Interviewer: What is the target?

Designer: A HEPN AbiJ-N-terminal domain-containing protein from Pseudomonadota, possibly just one domain of it. The site is mostly helical, mixing hydrophobic and charged residues.

Interviewer: The target sequence is: MRFSQRAGITPASKLSQRESIDDDLRSTLWSLLSLCYWDTYTAPDYGMYDRADRVRKSNLYELVFSLWLHYFKAPTDTIDEYWTECHARLRKYFFAAEWYQVYDFIEFVADYGPAQQKAQFIRLANLHLEQENSAYRFVGNQITEITSAEEIESIEAALSVSDEYRGARTHLRTALDMLSDRKNPDFRNSIKESISAVESIARKLSNDESGTLGSILKELERTKKLHPALKNAFSSLYGYTSDADGIRHSLLDETNLTKADARFMLVCCSAFINYVLDSTKR

The starting minibinder is: SDSDSDSDSDRFVAAIAAFALFLVEFARFFSSSSSGSSSAARLIAREFIEWLEFRESESDDDDVRRELEELRRLAEELLAELERRSS

Predicted structure:
Amino acid sequence: MRFSQRAGITPASKLSQRESIDDDLRSTLWSLLSLCYWDTYTAPDYGMYDRADRVRKSNLYELVFSLWLHYFKAPTDTIDEYWTECHARLRKYFFAAEWYQVYDFIEFVADYGPAQQKAQFIRLANLHLEQENSAYRFVGNQITEITSAEEIESIEAALSVSDEYRGARTHLRTALDMLSDRKNPDFRNSIKESISAVESIARKLSNDESGTLGSILKELERTKKLHPALKNAFSSLYGYTSDADGIRHSLLDETNLTKADARFMLVCCSAFINYVLDSTKR
Amino acid sequence: SDSDSDSDSDRFVAAIAAFALFLVEFARFFSSSSSGSSSAARLIAREFIEWLEFRESESDDDDVRRELEELRRLAEELLAELERRSS
């Protein structure tokens, strides 16, 4: 905490930065981009007398090409010949960008940049997003409006399950994508996907590929594999719906679903999957 | 009834609440064998409490609100138990 904050001259903490980005955070994110990407620029080897630091054939050319082709959607023949000019153009864009474009940009660079830099950049970005009290974090390689470290860890652990459970992983990825889509979020289908992830795990563990969550739980109860506490929880679930299909059918009629509902379901389903998979190892 | 949105909203909230309660009890039951399991159960319980508070604030129906409050008190008791068991 700075002197001015302790003395009450400036606020002790920032207000949450939602749908905004201040100069401090923008400058910090640019510095992290520099640390992880721009400062790693390595010129191509042209021989002993060529001293021009070109973009083409450099270590950053693939990233720059992807930025032009997929992010800016600009003709790739407008890529600056020299790194100094290209870097200056990227900097000019970044400091003129709207808040959502700053997040779009760092998300793109993390995704399309050198793979070995991705984990470090995301970790440092999340650290500084927290320090500057941003409402956004990287979650599963995407910028998402989730700030709790515990929630993020839960989601990311579930997204990292082995390929044996890739069906559940795909459902959770889809749920996260639908929740975090800044233009057209789809909270209803995000919730359906979170529930489907749980069903995918339940099918895998019961060896019943056609089962629904409700039918799988009834079979486990019938075979006396349920602990009494789970039997009570199942009875509560059965009293409101016959299975997870009933929950998904109820969602078809609900018109007042919110981001809070979708985030709740994603976090809870992720935590449940993590728990179940850990428990089956033992 | 032709007030289908209110009835459908109540069914939705009840279904989600039952699903969340199932997740909490499942995690609580298995937490006795692993500290990592206890962490998941606490997270689910805390998220459930927050969600119930949100839905209580959104409800215009006194009966639904009372039911949600009752579930929240249950979830708070479960969370307190889980926190006492954690190191």

Designer: Every structure and binding effect here is a computational prediction, not a measurement. Each round is compared with the parent, the best design so far.

Interviewer: Binder Ala14 touches target Tyr240, while Trp51 meets target Phe264 and hydrogen-bonds to Asp261. Do A14L and W51Y compromise recognition?

Designer: Yes, predicted recognition suffers badly. No reliable pose emerges, so neither mutation can be singled out.

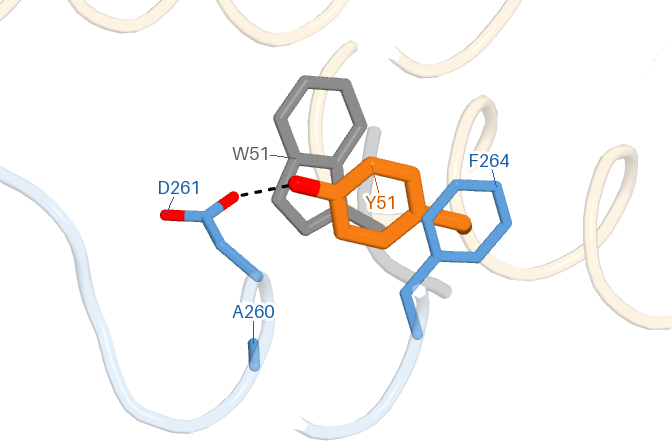
W51Y near target Ala260, Asp261 and Phe264, with old side chains gray, new ones orange and target residues blue. These views use one predicted model apiece and draw its polar contacts as dashes; a bond that most other predictions lack is treated as absent in the text.

Interviewer: Binder Val24 and Ser32 have no consistent target contact. What happens to binding with V24L and S32D?

Designer: Predicted binding increases, and both carry forward. Neither new residue makes steady contact either. Leucine may stabilize the first helix, but the contacts don't explain the gain.

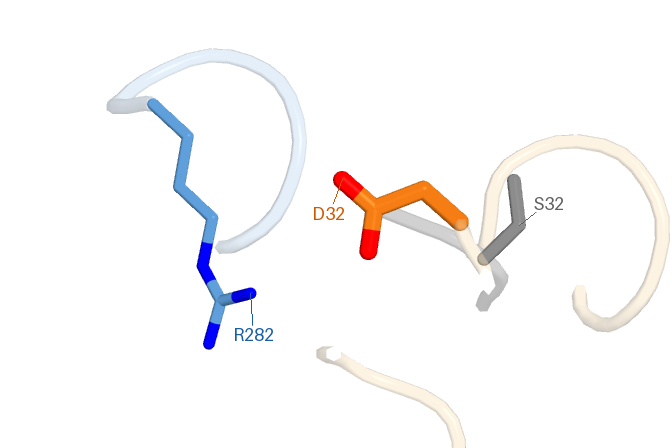
S32D near target Arg282, with the old binder overlaid on the new pose.

Interviewer: Binder Leu23 contacts target Val198, Cys268, Cys269 and Phe272; Glu25 contacts target Leu230. Do L23F and E25Q give better affinity?

Designer: Yes, better predicted affinity, so both join the parent. The pose shifts: Phe23 keeps those partners except Val198, Gln25 meets target Ala233, and binder Phe12 gains target Arg188 and Ile191. An aromatic ring may fill this hydrophobic patch better, or removing a charge may help.

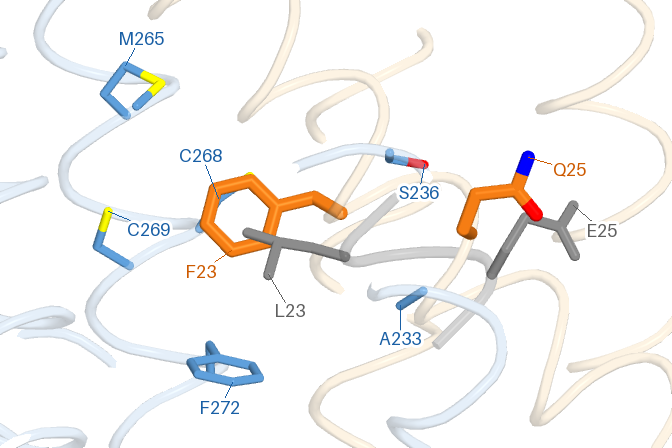
L23F and E25Q with target Ala233, Cys268, Cys269 and Phe272.

Interviewer: In the binder's third helix, Glu67 hydrogen-bonds to target Gly246's backbone and Leu71 rests on target Ile247. Would E67Q with L71I be an upgrade?

Designer: No, a large predicted downgrade. The binder repositions, Gln67 only grazes Ile247, and Ile71 has no steady partner. Even these conservative swaps seem to loosen the hold around Ile247.

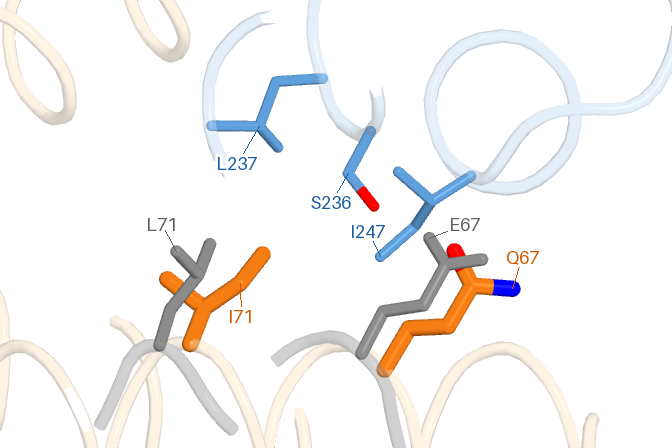
E67Q and L71I near target Ser236, Leu237 and Ile247.

Interviewer: Binder Ala27 and loop residue Ser33 lack steady contacts. Do A27F and S33N compromise recognition?

Designer: Yes, severely in the prediction. Phe27 reaches target Phe272 and Tyr275, and Asn33 brushes target Arg282, but binder Val13 and Ile16 lose contacts as the pose moves. The added bulk may displace the first helix.

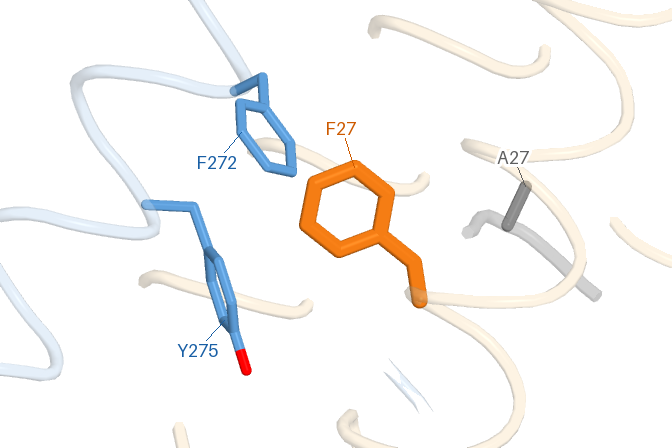
A27F beside target Phe272 and Tyr275.

Interviewer: Binder Phe12 lies against target Arg188, Ile191, Lys192 and Leu257, while Ala27 has no regular partner. What do F12E and A27F do to binding?

Designer: Predicted binding drops sharply. The pose changes, and neither new residue holds a contact. Glutamate probably cannot replace a ring covering hydrophobic side chains, despite the positive charges nearby, though Phe27 may share the blame.

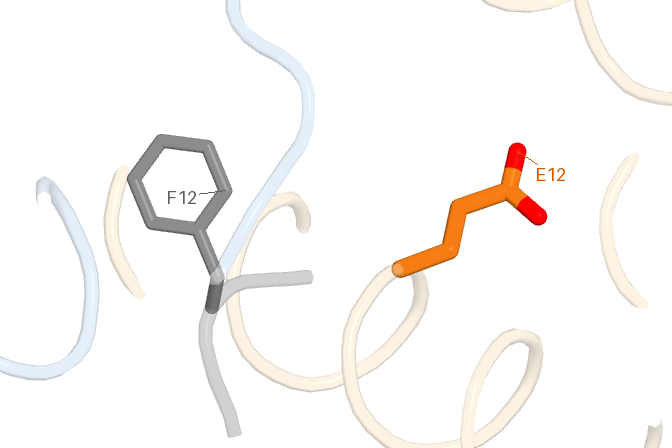
F12E, with no target residue close enough to draw.

Interviewer: Binder Trp51 contacts target Ile247, Phe264 and Asp261; Leu71 also touches Ile247. Do W51Y and L71Q improve affinity?

Designer: No, much poorer predicted affinity. Tyr51 keeps Phe264 and the hydrogen bond to Asp261, but both positions lose Ile247. That suggests hydrophobic coverage matters here, beyond the hydrogen bond.

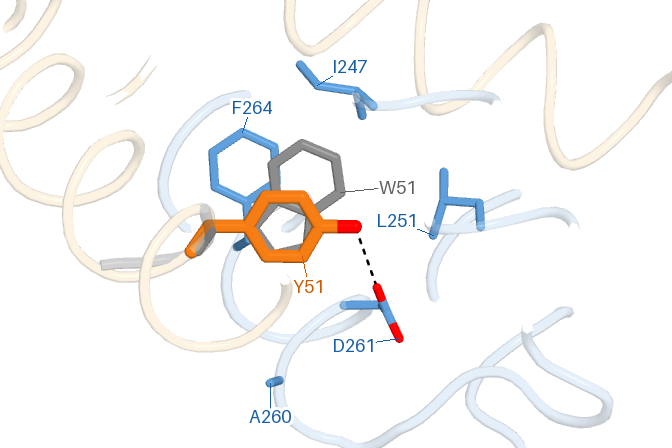
W51Y with target Ile247, Asp261 and Phe264.

Interviewer: Binder Phe12 covers the target's Ile191 patch, and Ala20 sits against target Phe264. Would F12E with A20V be an upgrade?

Designer: No, a steep downgrade in the model. In an altered pose, Glu12 merely skims target Glu254 and Asn256, and Val20 loses Phe264. Glutamate again seems to abandon the patch, while branched valine may fit poorly where alanine sat.

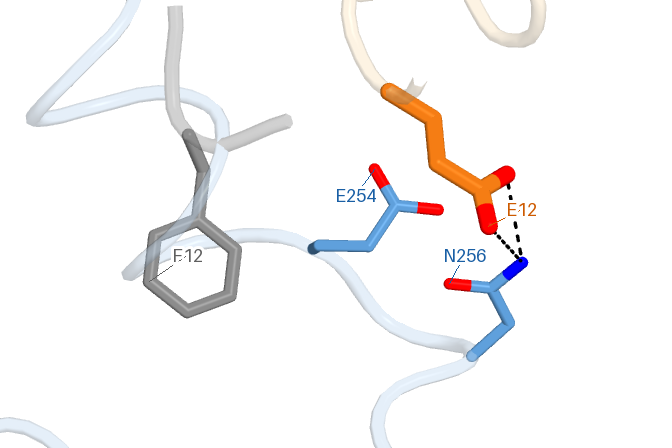
F12E near target Glu254 and Asn256.

Interviewer: Binder Phe23 contacts target Cys268, Cys269 and Phe272; Trp51 spans target Ile247, Asp261 and Phe264. Do F23L and W51Y compromise recognition?

Designer: Yes, predicted recognition is far weaker. The binder shifts, Leu23 trades Cys268 for target Val198, and Tyr51 again misses Ile247. Every variant with Tyr51 fares badly, implicating the smaller ring, although that mutation never appears alone.

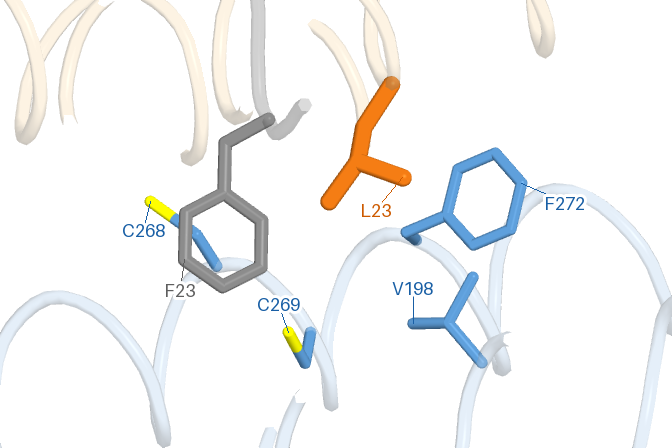
F23L among target Val198, Cys268, Cys269 and Phe272.

Interviewer: Binder Phe29 touches target Ala229. Glu47 lies along target Phe264, Val267 and Cys268, near like-charged Glu151. What happens with F29V and E47Q?

Designer: Predicted binding falls steeply, and the pose is uncertain. Any relief of charge repulsion may be outweighed by losing Phe29's ring, but no contacts confirm that.

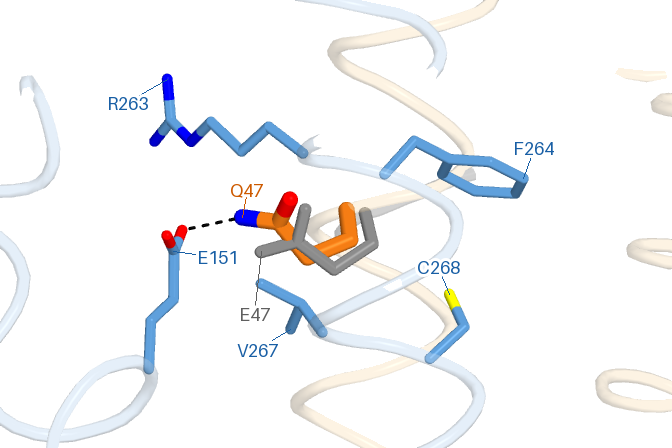
E47Q near target Glu151, Phe264, Val267 and Cys268.

Interviewer: Binder Gln25 touches target Ala233; Arg55 contacts target Leu251 and forms a salt bridge with Asp261. Do Q25F and R55Y improve affinity?

Designer: No, predicted affinity is far poorer, with no dependable pose. Tyrosine cannot supply the positive charge for Asp261, which is one plausible cause.

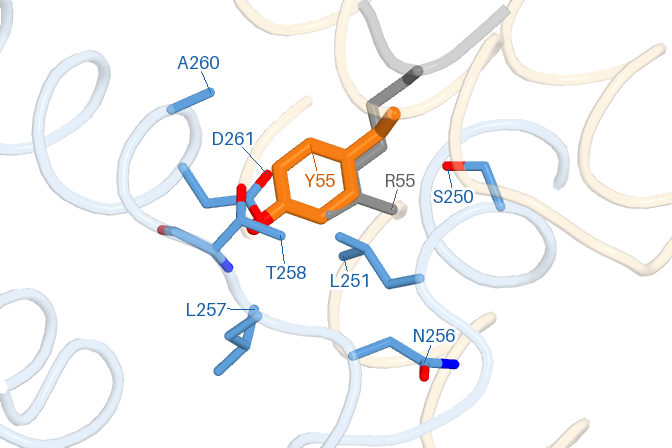
R55Y near target Leu251 and Asp261, overlaid on the parent's pose.

Interviewer: Binder Ala14 just reaches target Arg248, and Val64 touches target Ser250. Would A14E with V64Q be an upgrade?

Designer: No, more of a wash in the prediction, so the parent stays. Glu14 forms a salt bridge with Arg248, and Gln64 adds target His249. Perhaps these polar contacts only repay the cost of shedding water.

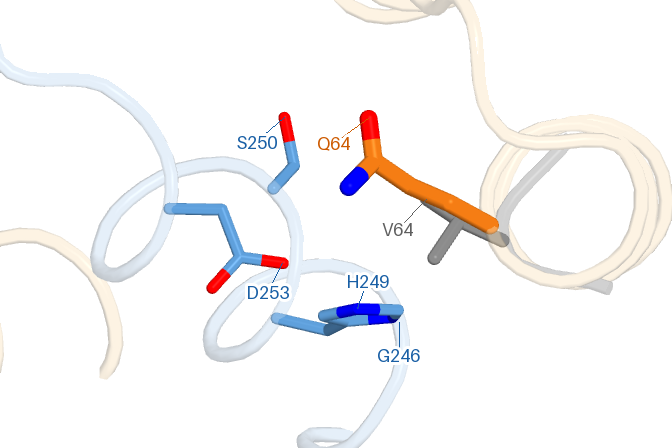
V64Q beside target His249 and Ser250.

Interviewer: Binder Ala18 grazes target Ser236 and Leu237, while Arg46 forms a salt bridge with target Glu150. Do A18V and R46E compromise recognition?

Designer: Yes, heavily in the model, which finds no convincing pose. Reversing the charge probably turns attraction to Glu150 into repulsion, and valine may add crowding.

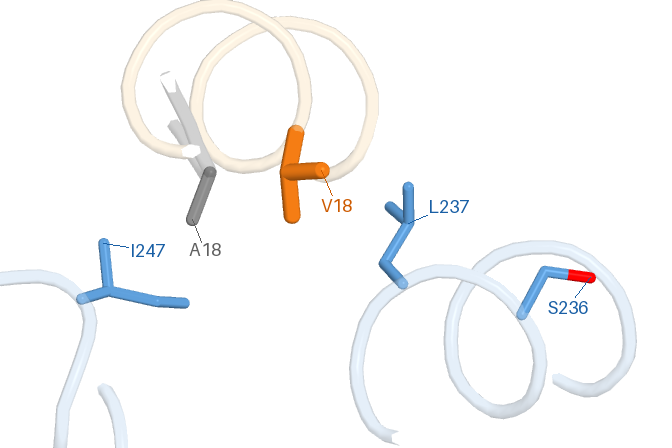
A18V near target Ser236, Leu237 and Ile247.

Interviewer: Binder Ala20 meets target Phe264, and Arg55 pairs with target Asp261. What happens with A20E and R55L?

Designer: Expected binding decreases greatly, without a trustworthy pose. Putting a charge against Phe264 and removing Asp261's charged partner could each be costly.

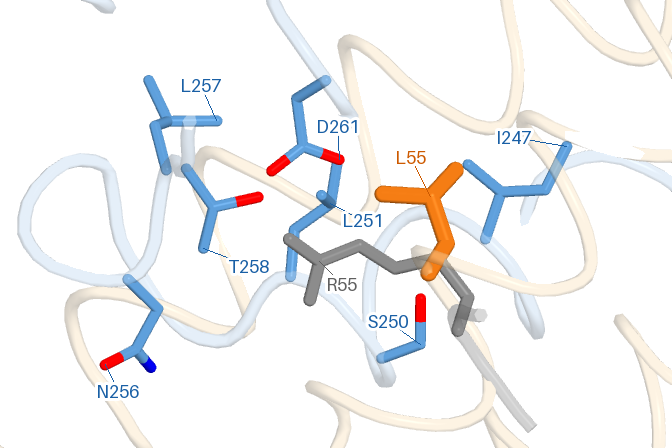
R55L near target Leu251 and Asp261, overlaid on the parent's pose.

Interviewer: Binder Leu43 contacts target Glu150 and Val267; Glu50 sits near like-charged target Glu151. Do L43A and E50L improve affinity?

Designer: No, much poorer modelled affinity, and the placement is unresolved. Alanine may leave Val267 uncovered, outweighing any benefit from removing Glu50's charge.

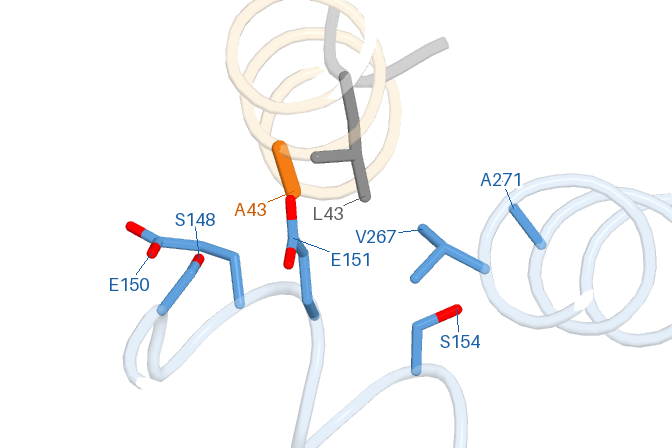
L43A near target Glu150 and Val267.

Interviewer: Binder Leu21 lies against target Ser236, Thr241 and Asp243; Phe23 meets target Cys268, Cys269 and Phe272. Would L21Y with F23V be an upgrade?

Designer: No, a major predicted downgrade. Tyr21 leaves its partners and only brushes target Leu230, while Val23 retains just Phe272. Valine is probably too short to cover the cysteines.

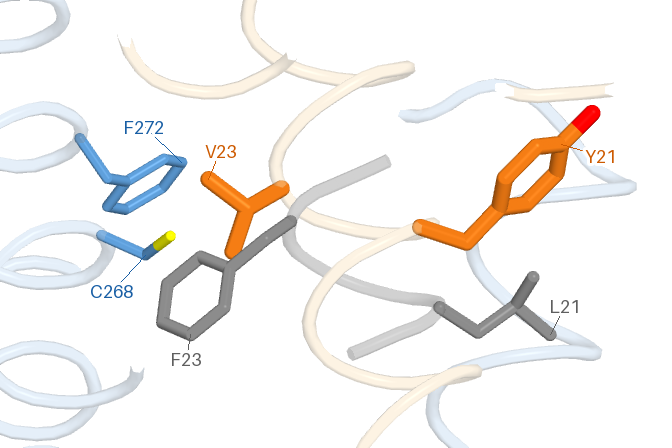
L21Y and F23V with target Cys268 and Phe272.

Interviewer: Which design is best overall?

Designer: The one carrying L23F, V24L, E25Q and S32D, predicted to bind far better than the start, with a confidently modelled interface: SDSDSDSDSDRFVAAIAAFALFFLQFARFFSDSSSGSSSAARLIAREFIEWLEFRESESDDDDVRRELEELRRLAEELLAELERRSS

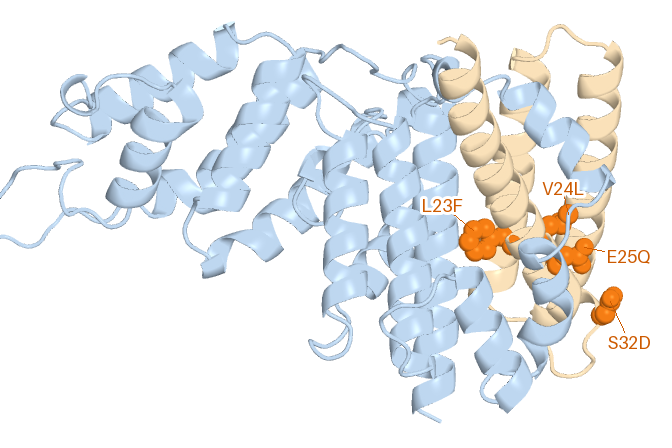
The final complex, with the target pale blue, the binder pale orange and changed side chains as orange spheres.

Interviewer: What does this target want from a binder?

Designer: The predictions favor broad hydrophobic coverage, though paired mutations leave individual credit uncertain. On the binder's first helix, that means Phe12 over target Ile191 and Leu257, Leu21 by target Ser236, and Phe23 against target Cys268, Cys269 and Phe272, with small alanines at 18, 20 and 27.

On the other helices, they favor Leu43 on target Val267, Trp51 and Leu71 on target Ile247, and Glu67 bonding to the target's Gly246 backbone. Binder Arg46 and Arg55 supply positive charge for target Glu150 and Asp261.

Polar residues appear tolerated at binder positions 14 and 64, without predicted gain. The models argue against shrinking the large hydrophobic side chains, enlarging those small alanines, placing glutamate at 12 or 20, or giving up either arginine's salt bridge.